Client: The target is the acyl-CoA thioesterase FadM from Pseudomonadaceae.

Target sequence: MKLRFRLLLLMLTSLFRSKQPMSHVSRLKLRVWPVDVDIKKVNIERFFAFGDLGWVSMLMDWGIFRQILTSRYAPFGKCLSLSVKGPLWLFQRFEIQTTIIWCDHYWVYAEQQFLSKGQIVAISVIKGGVLQEGRLLKVNQWMPQAELVSVLGKPELVDLYQRTEKAMWRATRG

Starting minibinder: MSPLAEFAYLVARAFKYVYGGLDPELDYQADKAIELAEESSPGDDPAVAEEFAKFLRAALRVIARHLFNDDDDN

Computed backbone of the complex, before any changes:
Amino acid sequence: MKLRFRLLLLMLTSLFRSKQPMSHVSRLKLRVWPVDVDIKKVNIERFFAFGDLGWVSMLMDWGIFRQILTSRYAPFGKCLSLSVKGPLWLFQRFEIQTTIIWCDHYWVYAEQQFLSKGQIVAISVIKGGVLQEGRLLKVNQWMPQAELVSVLGKPELVDLYQRTEKAMWRATRG
Amino acid sequence: MSPLAEFAYLVARAFKYVYGGLDPELDYQADKAIELAEESSPGDDPAVAEEFAKFLRAALRVIARHLFNDDDDN
Repeated sequence: MKLRFRLLLLMLTSLFRSKQPMSHVSRLKLRVWPVDVDIKKVNIERFFAFGDLGWVSMLMDWGIFRQILTSRYAPFGKCLSLSVKGPLWLFQRFEIQTTIIWCDHYWVYAEQQFLSKGQIVAISVIKGGVLQEGRLLKVNQWMPQAELVSVLGKPELVDLYQRTEKAMWRATRG
Repeated sequence: MSPLAEFAYLVARAFKYVYGGLDPELDYQADKAIELAEESSPGDDPAVAEEFAKFLRAALRVIARHLFNDDDDN
């Protein structure tokens, strides 16, 4: 995990967070510091690292902070995608908005939007879950407000994402 | 646990989650702070605070050592 100091601050500030429902949009405000850039702007690798912070921040909004600390729960990103449209420059402020778009028995799918000055500069989709001692937990075991049923059904974006992941692994069968 | 002991416990646990394994002295002091906090009664708050302060000194040294390497060390 990169960004140790920011992860620590995130975890410490979570002590003061109210629990939020799954429908809540998780907002993480960040600034680009010299350690985040090659010269003056953020590269694609660092966008992924920021996305990880956003994912963890969302899990903490759901109130699993103590479980992460005491029960050896480990957030786990299974599949990540990212499309970058615009740069983030040194010292620029931005916000990551993370929203659940689908949930099945083992996996949560979240969409992330990276916003600066009201403009979306990148979008990510994350498929993730939580491990305990190397075992993938069912979502209803670690999410206090877990609901596995979507009122509107599975989004097309999630279906396409799942098919894409399957196609990637098809090339390695054998 | 008193509010002080609970705070010390959670902070020391958070440090171990993020920085655990990087420095034996930090690991030792965090474990001591956690153990004392877990076993404490309200009258023990001064002792909990003392061990937490020892932990914080070790933690600050580790943070300072890794502050500028945070982005590329993993």

Consultant: Every structure here, and the effect of every sequence change, is computed rather than measured.

Client: Does p.Tyr9Arg + p.Ala49Val disrupt the binder's association with the target?

Consultant: No, predicted association is about the same, so the starting design remains the reference. In the binder's first helix, Tyr9 rests against target Thr70, which arginine only grazes. Position 49, in the third helix, makes no lasting contact either way.

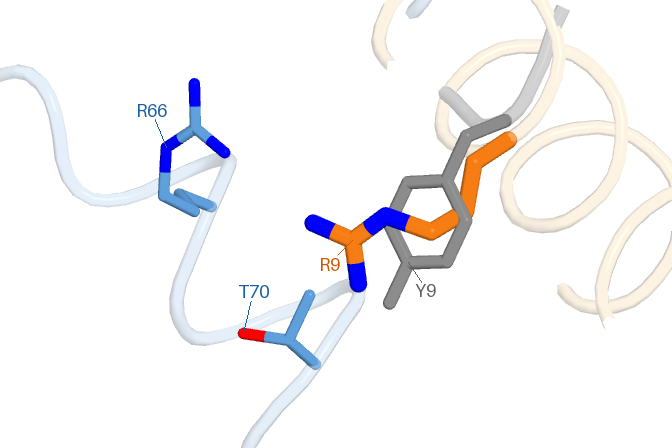
The p.Tyr9Arg replacement beside target Arg66 and Thr70, with the old side chain gray, the new one orange and target residues blue. Throughout, dashed lines are the polar contacts of just the one model drawn; the discussion ignores those that don't recur across predictions.

Client: True or false: with p.Phe7Ile + p.Asp71Leu, the candidate binds less well than the reference.

Consultant: False; it is predicted to bind about as well, and the reference stays. Binder position 7 loses its contact with target Leu15, while Leu71 in the tail settles against target Val35. The two effects may cancel.

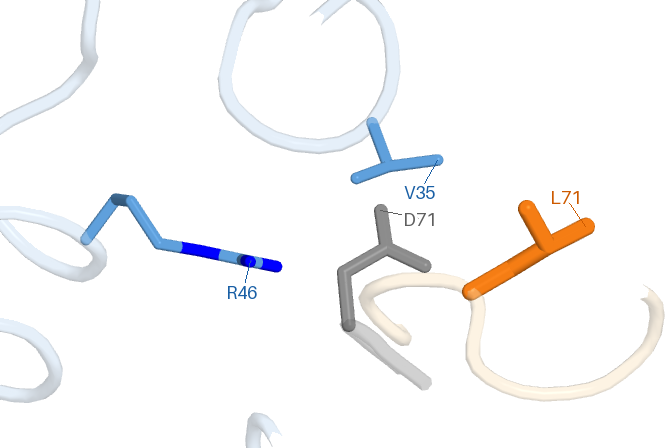
The p.Asp71Leu replacement with target Val35 and Arg46.

Client: Judge p.Val18Pro + p.Asp70Glu: does binding drop?

Consultant: Yes, predicted binding drops sharply. Binder Val18 touches target Arg4, Leu7 and Leu8, with a backbone hydrogen bond to Arg4, whereas binder Asp70 is peripheral. The candidate has no reliable placement, plausibly because proline distorts the first helix.

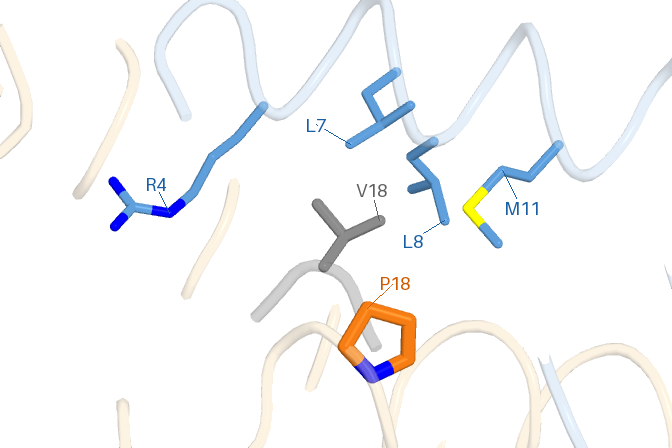
The p.Val18Pro replacement laid onto the reference pose, with target Arg4, Leu7, Leu8 and Met11.

Client: Is p.Tyr19Ile + p.Leu67Met a gain or a loss for binding?

Consultant: Seemingly a wash in the predictions, so neither is kept. Binder position 19 trades target Leu8 for Phe5, and Met67 adds contacts with target Met1 and Lys2. Against that, target Arg4 loses its hydrogen bond to binder Val18 and its contact with binder Leu22.

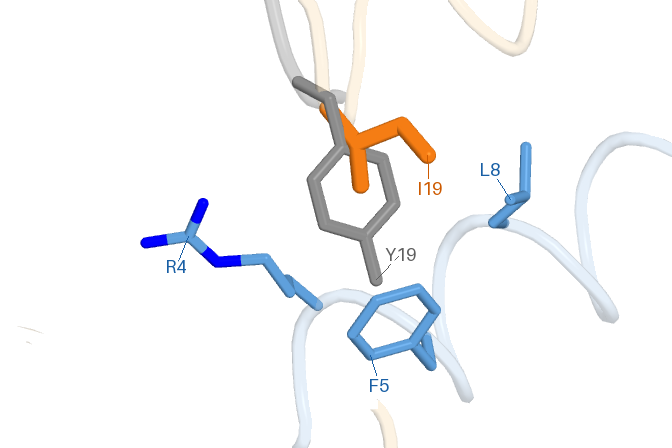
The p.Tyr19Ile replacement with target Arg4, Phe5 and Leu8.

Client: Is p.Glu6Asp + p.Leu10Tyr an improvement or a regression?

Consultant: A predicted improvement, and it becomes the reference. In the first helix, Asp6 preserves the salt bridge to target Arg66. Tyr10 keeps leucine's contacts with target Leu15 and Arg66, reaches Leu69, and hydrogen-bonds to the backbone of target Met11, which a leucine side chain cannot do.

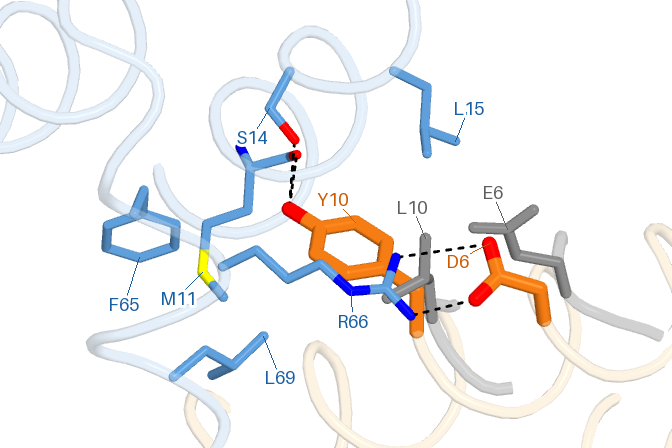
The p.Glu6Asp + p.Leu10Tyr replacements with target Met11, Ser14, Leu15, Phe65, Arg66 and Leu69.

Client: Does p.Tyr10Leu + p.Pro46Glu disrupt association?

Consultant: Yes, predicted association weakens. Restoring leucine gives up the bond to target Met11 and the contact with Leu69. Binder position 46 has no steady contact, so the tyrosine probably matters, though it is not changed alone.

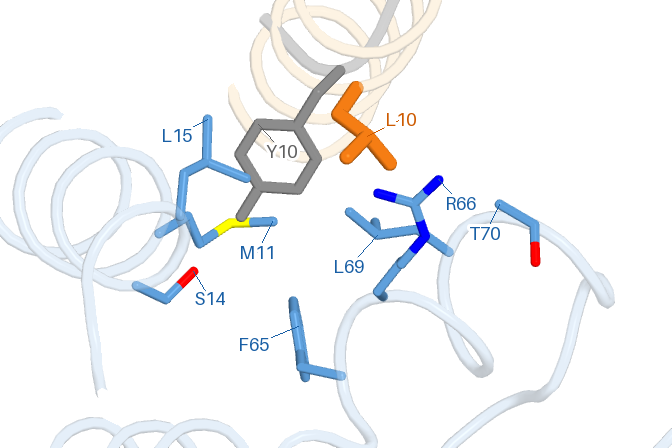
The p.Tyr10Leu replacement with target Met11, Ser14, Leu15, Phe65, Arg66, Leu69 and Thr70.

Client: True or false: p.Leu22Glu + p.Asp73Asn binds less well than the reference.

Consultant: True, as modelled. Binder loop residue 22 swaps packing against target Arg4 for a salt bridge, but binder Val18 loses its bond to Arg4, and binder Tyr19 leaves target Leu8. The charge pair apparently fails to compensate. Binder position 73 holds no steady contact in either form.

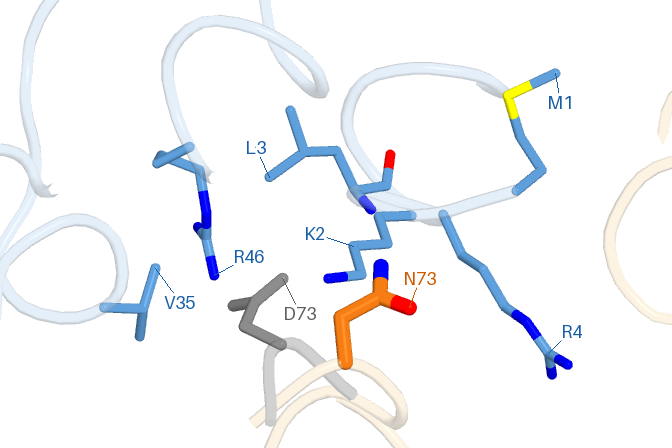
The p.Asp73Asn replacement with target Met1, Lys2, Leu3, Arg4, Val35 and Arg46.

Client: Judge p.Tyr17Val + p.Tyr19Asp: does binding drop?

Consultant: Yes, computed binding falls steeply, and no trustworthy complex emerges. In the reference's first helix, Tyr17 covers target Met1, Leu7, Met11 and Leu69, and Tyr19 covers target Arg4 and Leu8. Removing both rings probably leaves this largely nonpolar surface poorly matched.

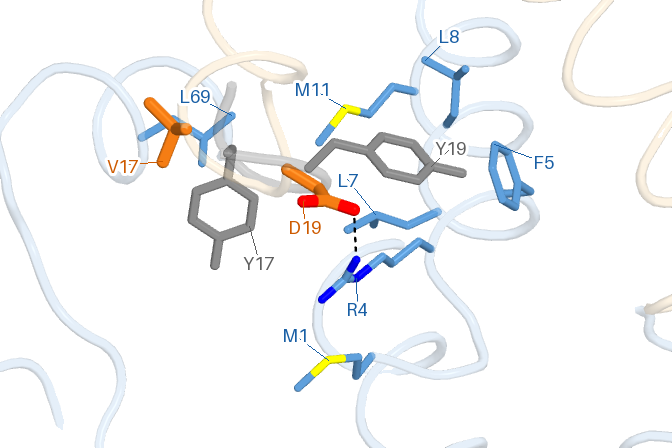
The p.Tyr17Val + p.Tyr19Asp replacements with target Met1, Arg4, Phe5, Leu7, Leu8, Met11 and Leu69.

Client: In your view, is p.Phe7Ile + p.Tyr17Leu a gain or a loss?

Consultant: Seemingly a large predicted loss, with the binder's placement uncertain. Since p.Phe7Ile is tolerated in an earlier pairing, suspicion falls on position 17, where leucine may not span the patch that tyrosine covers.

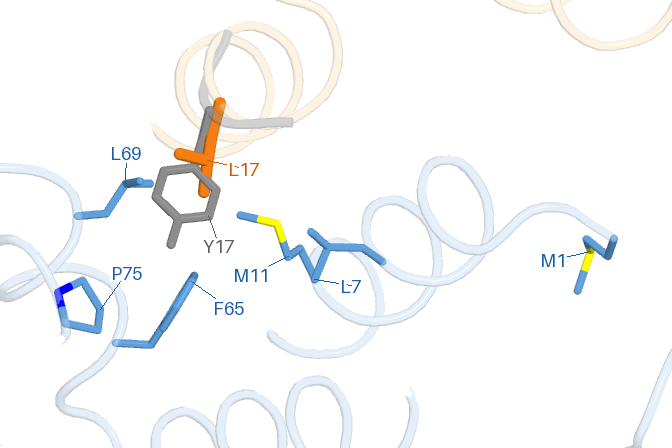
The p.Tyr17Leu replacement with target Met1, Leu7, Met11, Phe65, Leu69 and Pro75.

Client: In terms of binding, is p.Phe15Trp + p.Ile63Leu an improvement or a regression?

Consultant: A large predicted regression. Binder position 15 still meets target Leu8, while position 63, in the third helix, keeps target Phe5 but loses Leu8. So small a contact change does not explain the size of the fall.

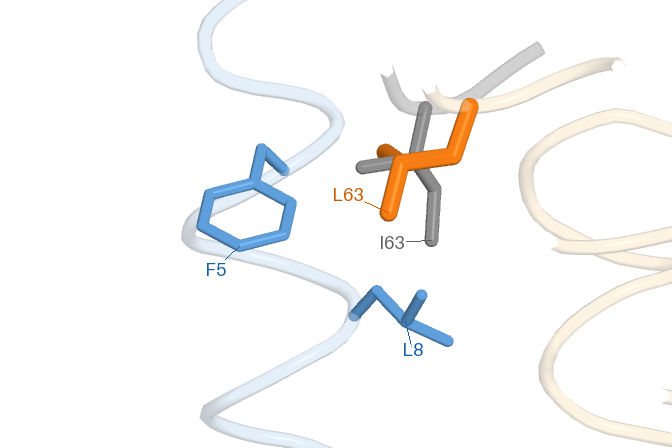
The p.Ile63Leu replacement with target Phe5 and Leu8.

Client: Does p.Asp6Glu + p.Leu22Asp disrupt association?

Consultant: Yes, association is expected to weaken. Either acid at binder position 6 pairs with target Arg66. At 22, an acid again replaces packing with a salt bridge to target Arg4, and binder Tyr19 again loses target Leu8.

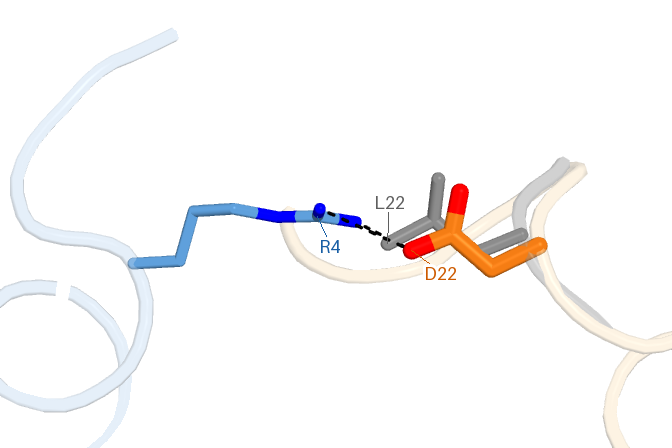
The p.Leu22Asp replacement with target Arg4.

Client: True or false: p.Arg13Leu + p.His66Asp binds less well than the reference.

Consultant: False; it is predicted to bind better, and both replacements carry forward. Binder Leu13 offers target Leu69 a nonpolar partner in place of arginine. In the third helix, where histidine has no steady contact, Asp66 forms salt bridges with target Lys2 and Arg4 and a backbone hydrogen bond to Lys2. Either replacement could be responsible.

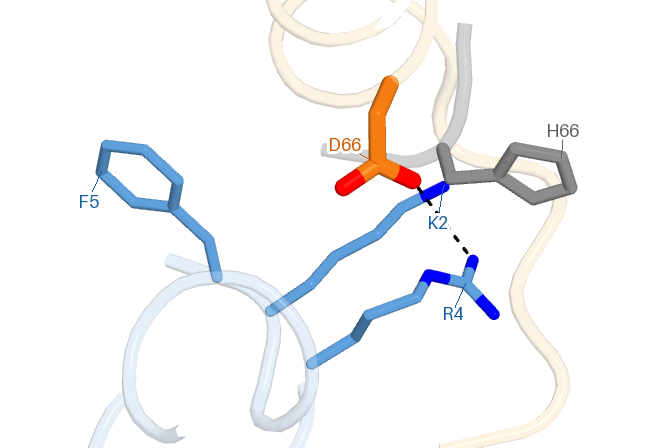
The p.His66Asp replacement with target Lys2, Arg4 and Phe5.

Client: Judge p.Asp6Leu + p.Phe15Glu: does binding drop?

Consultant: Yes, modelled binding plunges, leaving no dependable pose. Leucine cannot form the salt bridge with target Arg66, and glutamate puts a charge where binder Phe15 meets target Leu8. Both could hurt.

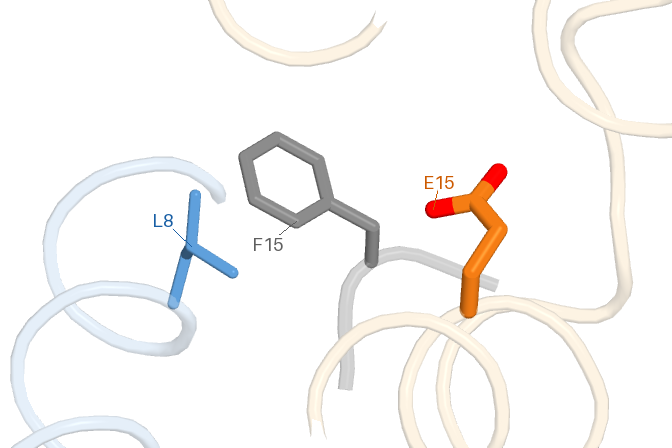
The p.Phe15Glu replacement laid onto the reference pose, with target Leu8.

Client: Is p.Phe15Lys + p.Val18His a gain or a loss?

Consultant: A heavy loss, by prediction, without a convincing bound arrangement. Both original first-helix residues lie against target Leu8, and Val18 also meets target Arg4 and Leu7. Polar side chains probably suit those leucines badly.

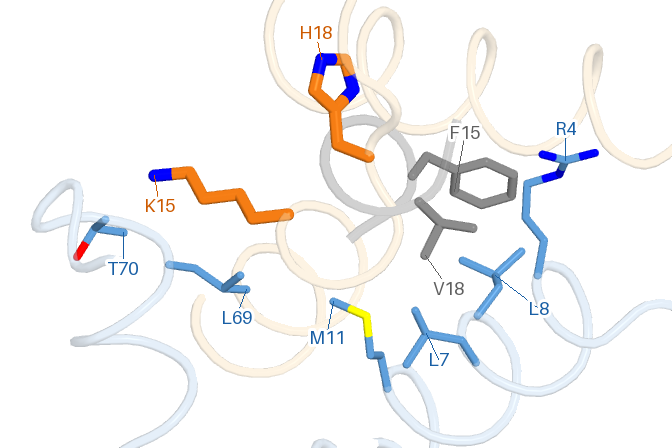
The p.Phe15Lys + p.Val18His replacements laid onto the reference pose, with target Arg4, Leu7, Leu8, Met11, Leu69 and Thr70.

Client: Is p.Leu67Ala + p.Asp70Arg an improvement or a regression?

Consultant: A computed improvement, and the new reference. Ala67, in the third helix, gives up leucine's contact with target Phe5. In the tail, Asp70 only brushes target Lys2, and Arg70 has no stable partner. The contacts do not explain this gain.

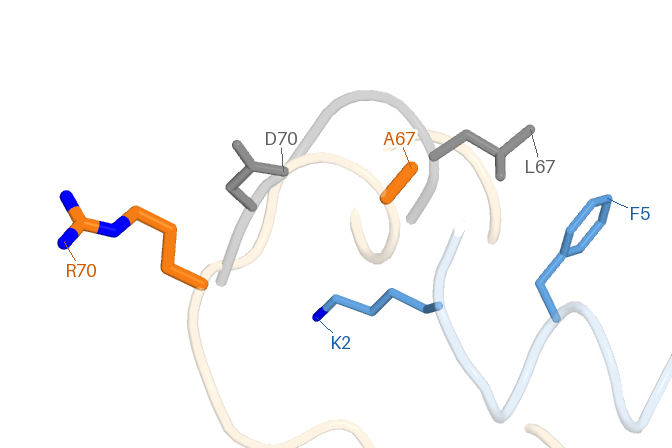
The p.Leu67Ala + p.Asp70Arg replacements with target Lys2 and Phe5.

Client: Does p.Leu22Phe + p.Leu26Phe disrupt association?

Consultant: Yes, severely, in the prediction. Binder Phe22 still touches target Arg4, and position 26, in the second helix, has no steady contact either way. However, binder Tyr19 loses target Leu8, and binder Asp66 loses both links to target Lys2. The added bulk may shift the interface.

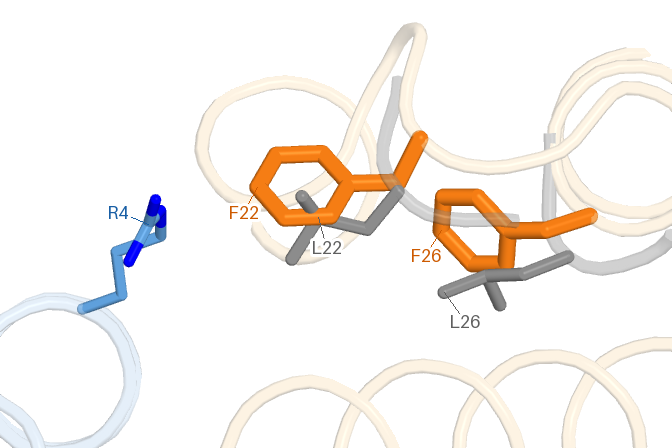
The p.Leu22Phe + p.Leu26Phe replacements with target Arg4.

Client: Which design is best overall?

Consultant: The one carrying p.Glu6Asp + p.Leu10Tyr + p.Arg13Leu + p.His66Asp + p.Leu67Ala + p.Asp70Arg. It is predicted to bind far better than the start, with a confidently modelled interface.

Final sequence: MSPLADFAYYVALAFKYVYGGLDPELDYQADKAIELAEESSPGDDPAVAEEFAKFLRAALRVIARDAFNRDDDN

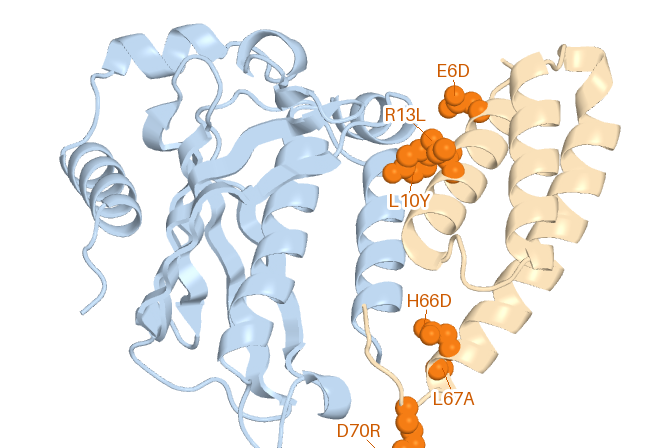
The whole final complex, with the target pale blue, the binder pale orange and side chains that differ from the start as orange spheres.

Client: What does this target want from a binder?

Consultant: The predictions favor a first helix that covers target Leu7, Leu8, Met11, Leu15 and Leu69 with aromatic and nonpolar side chains: tyrosines at 10 and 17, Leu13, Phe15 and Val18. Binder Tyr19, Leu22 and Ile63 extend that cover toward target Arg4 and Phe5. They also favor acids at binder position 6, facing target Arg66, and at 66, facing target Lys2 and Arg4.

They disfavor charge at binder position 15, proline or histidine at 18, smaller residues at 17, acids or phenylalanine at 22, and Trp15 combined with Leu63. Because every candidate pairs two replacements, each single-position preference remains an inference.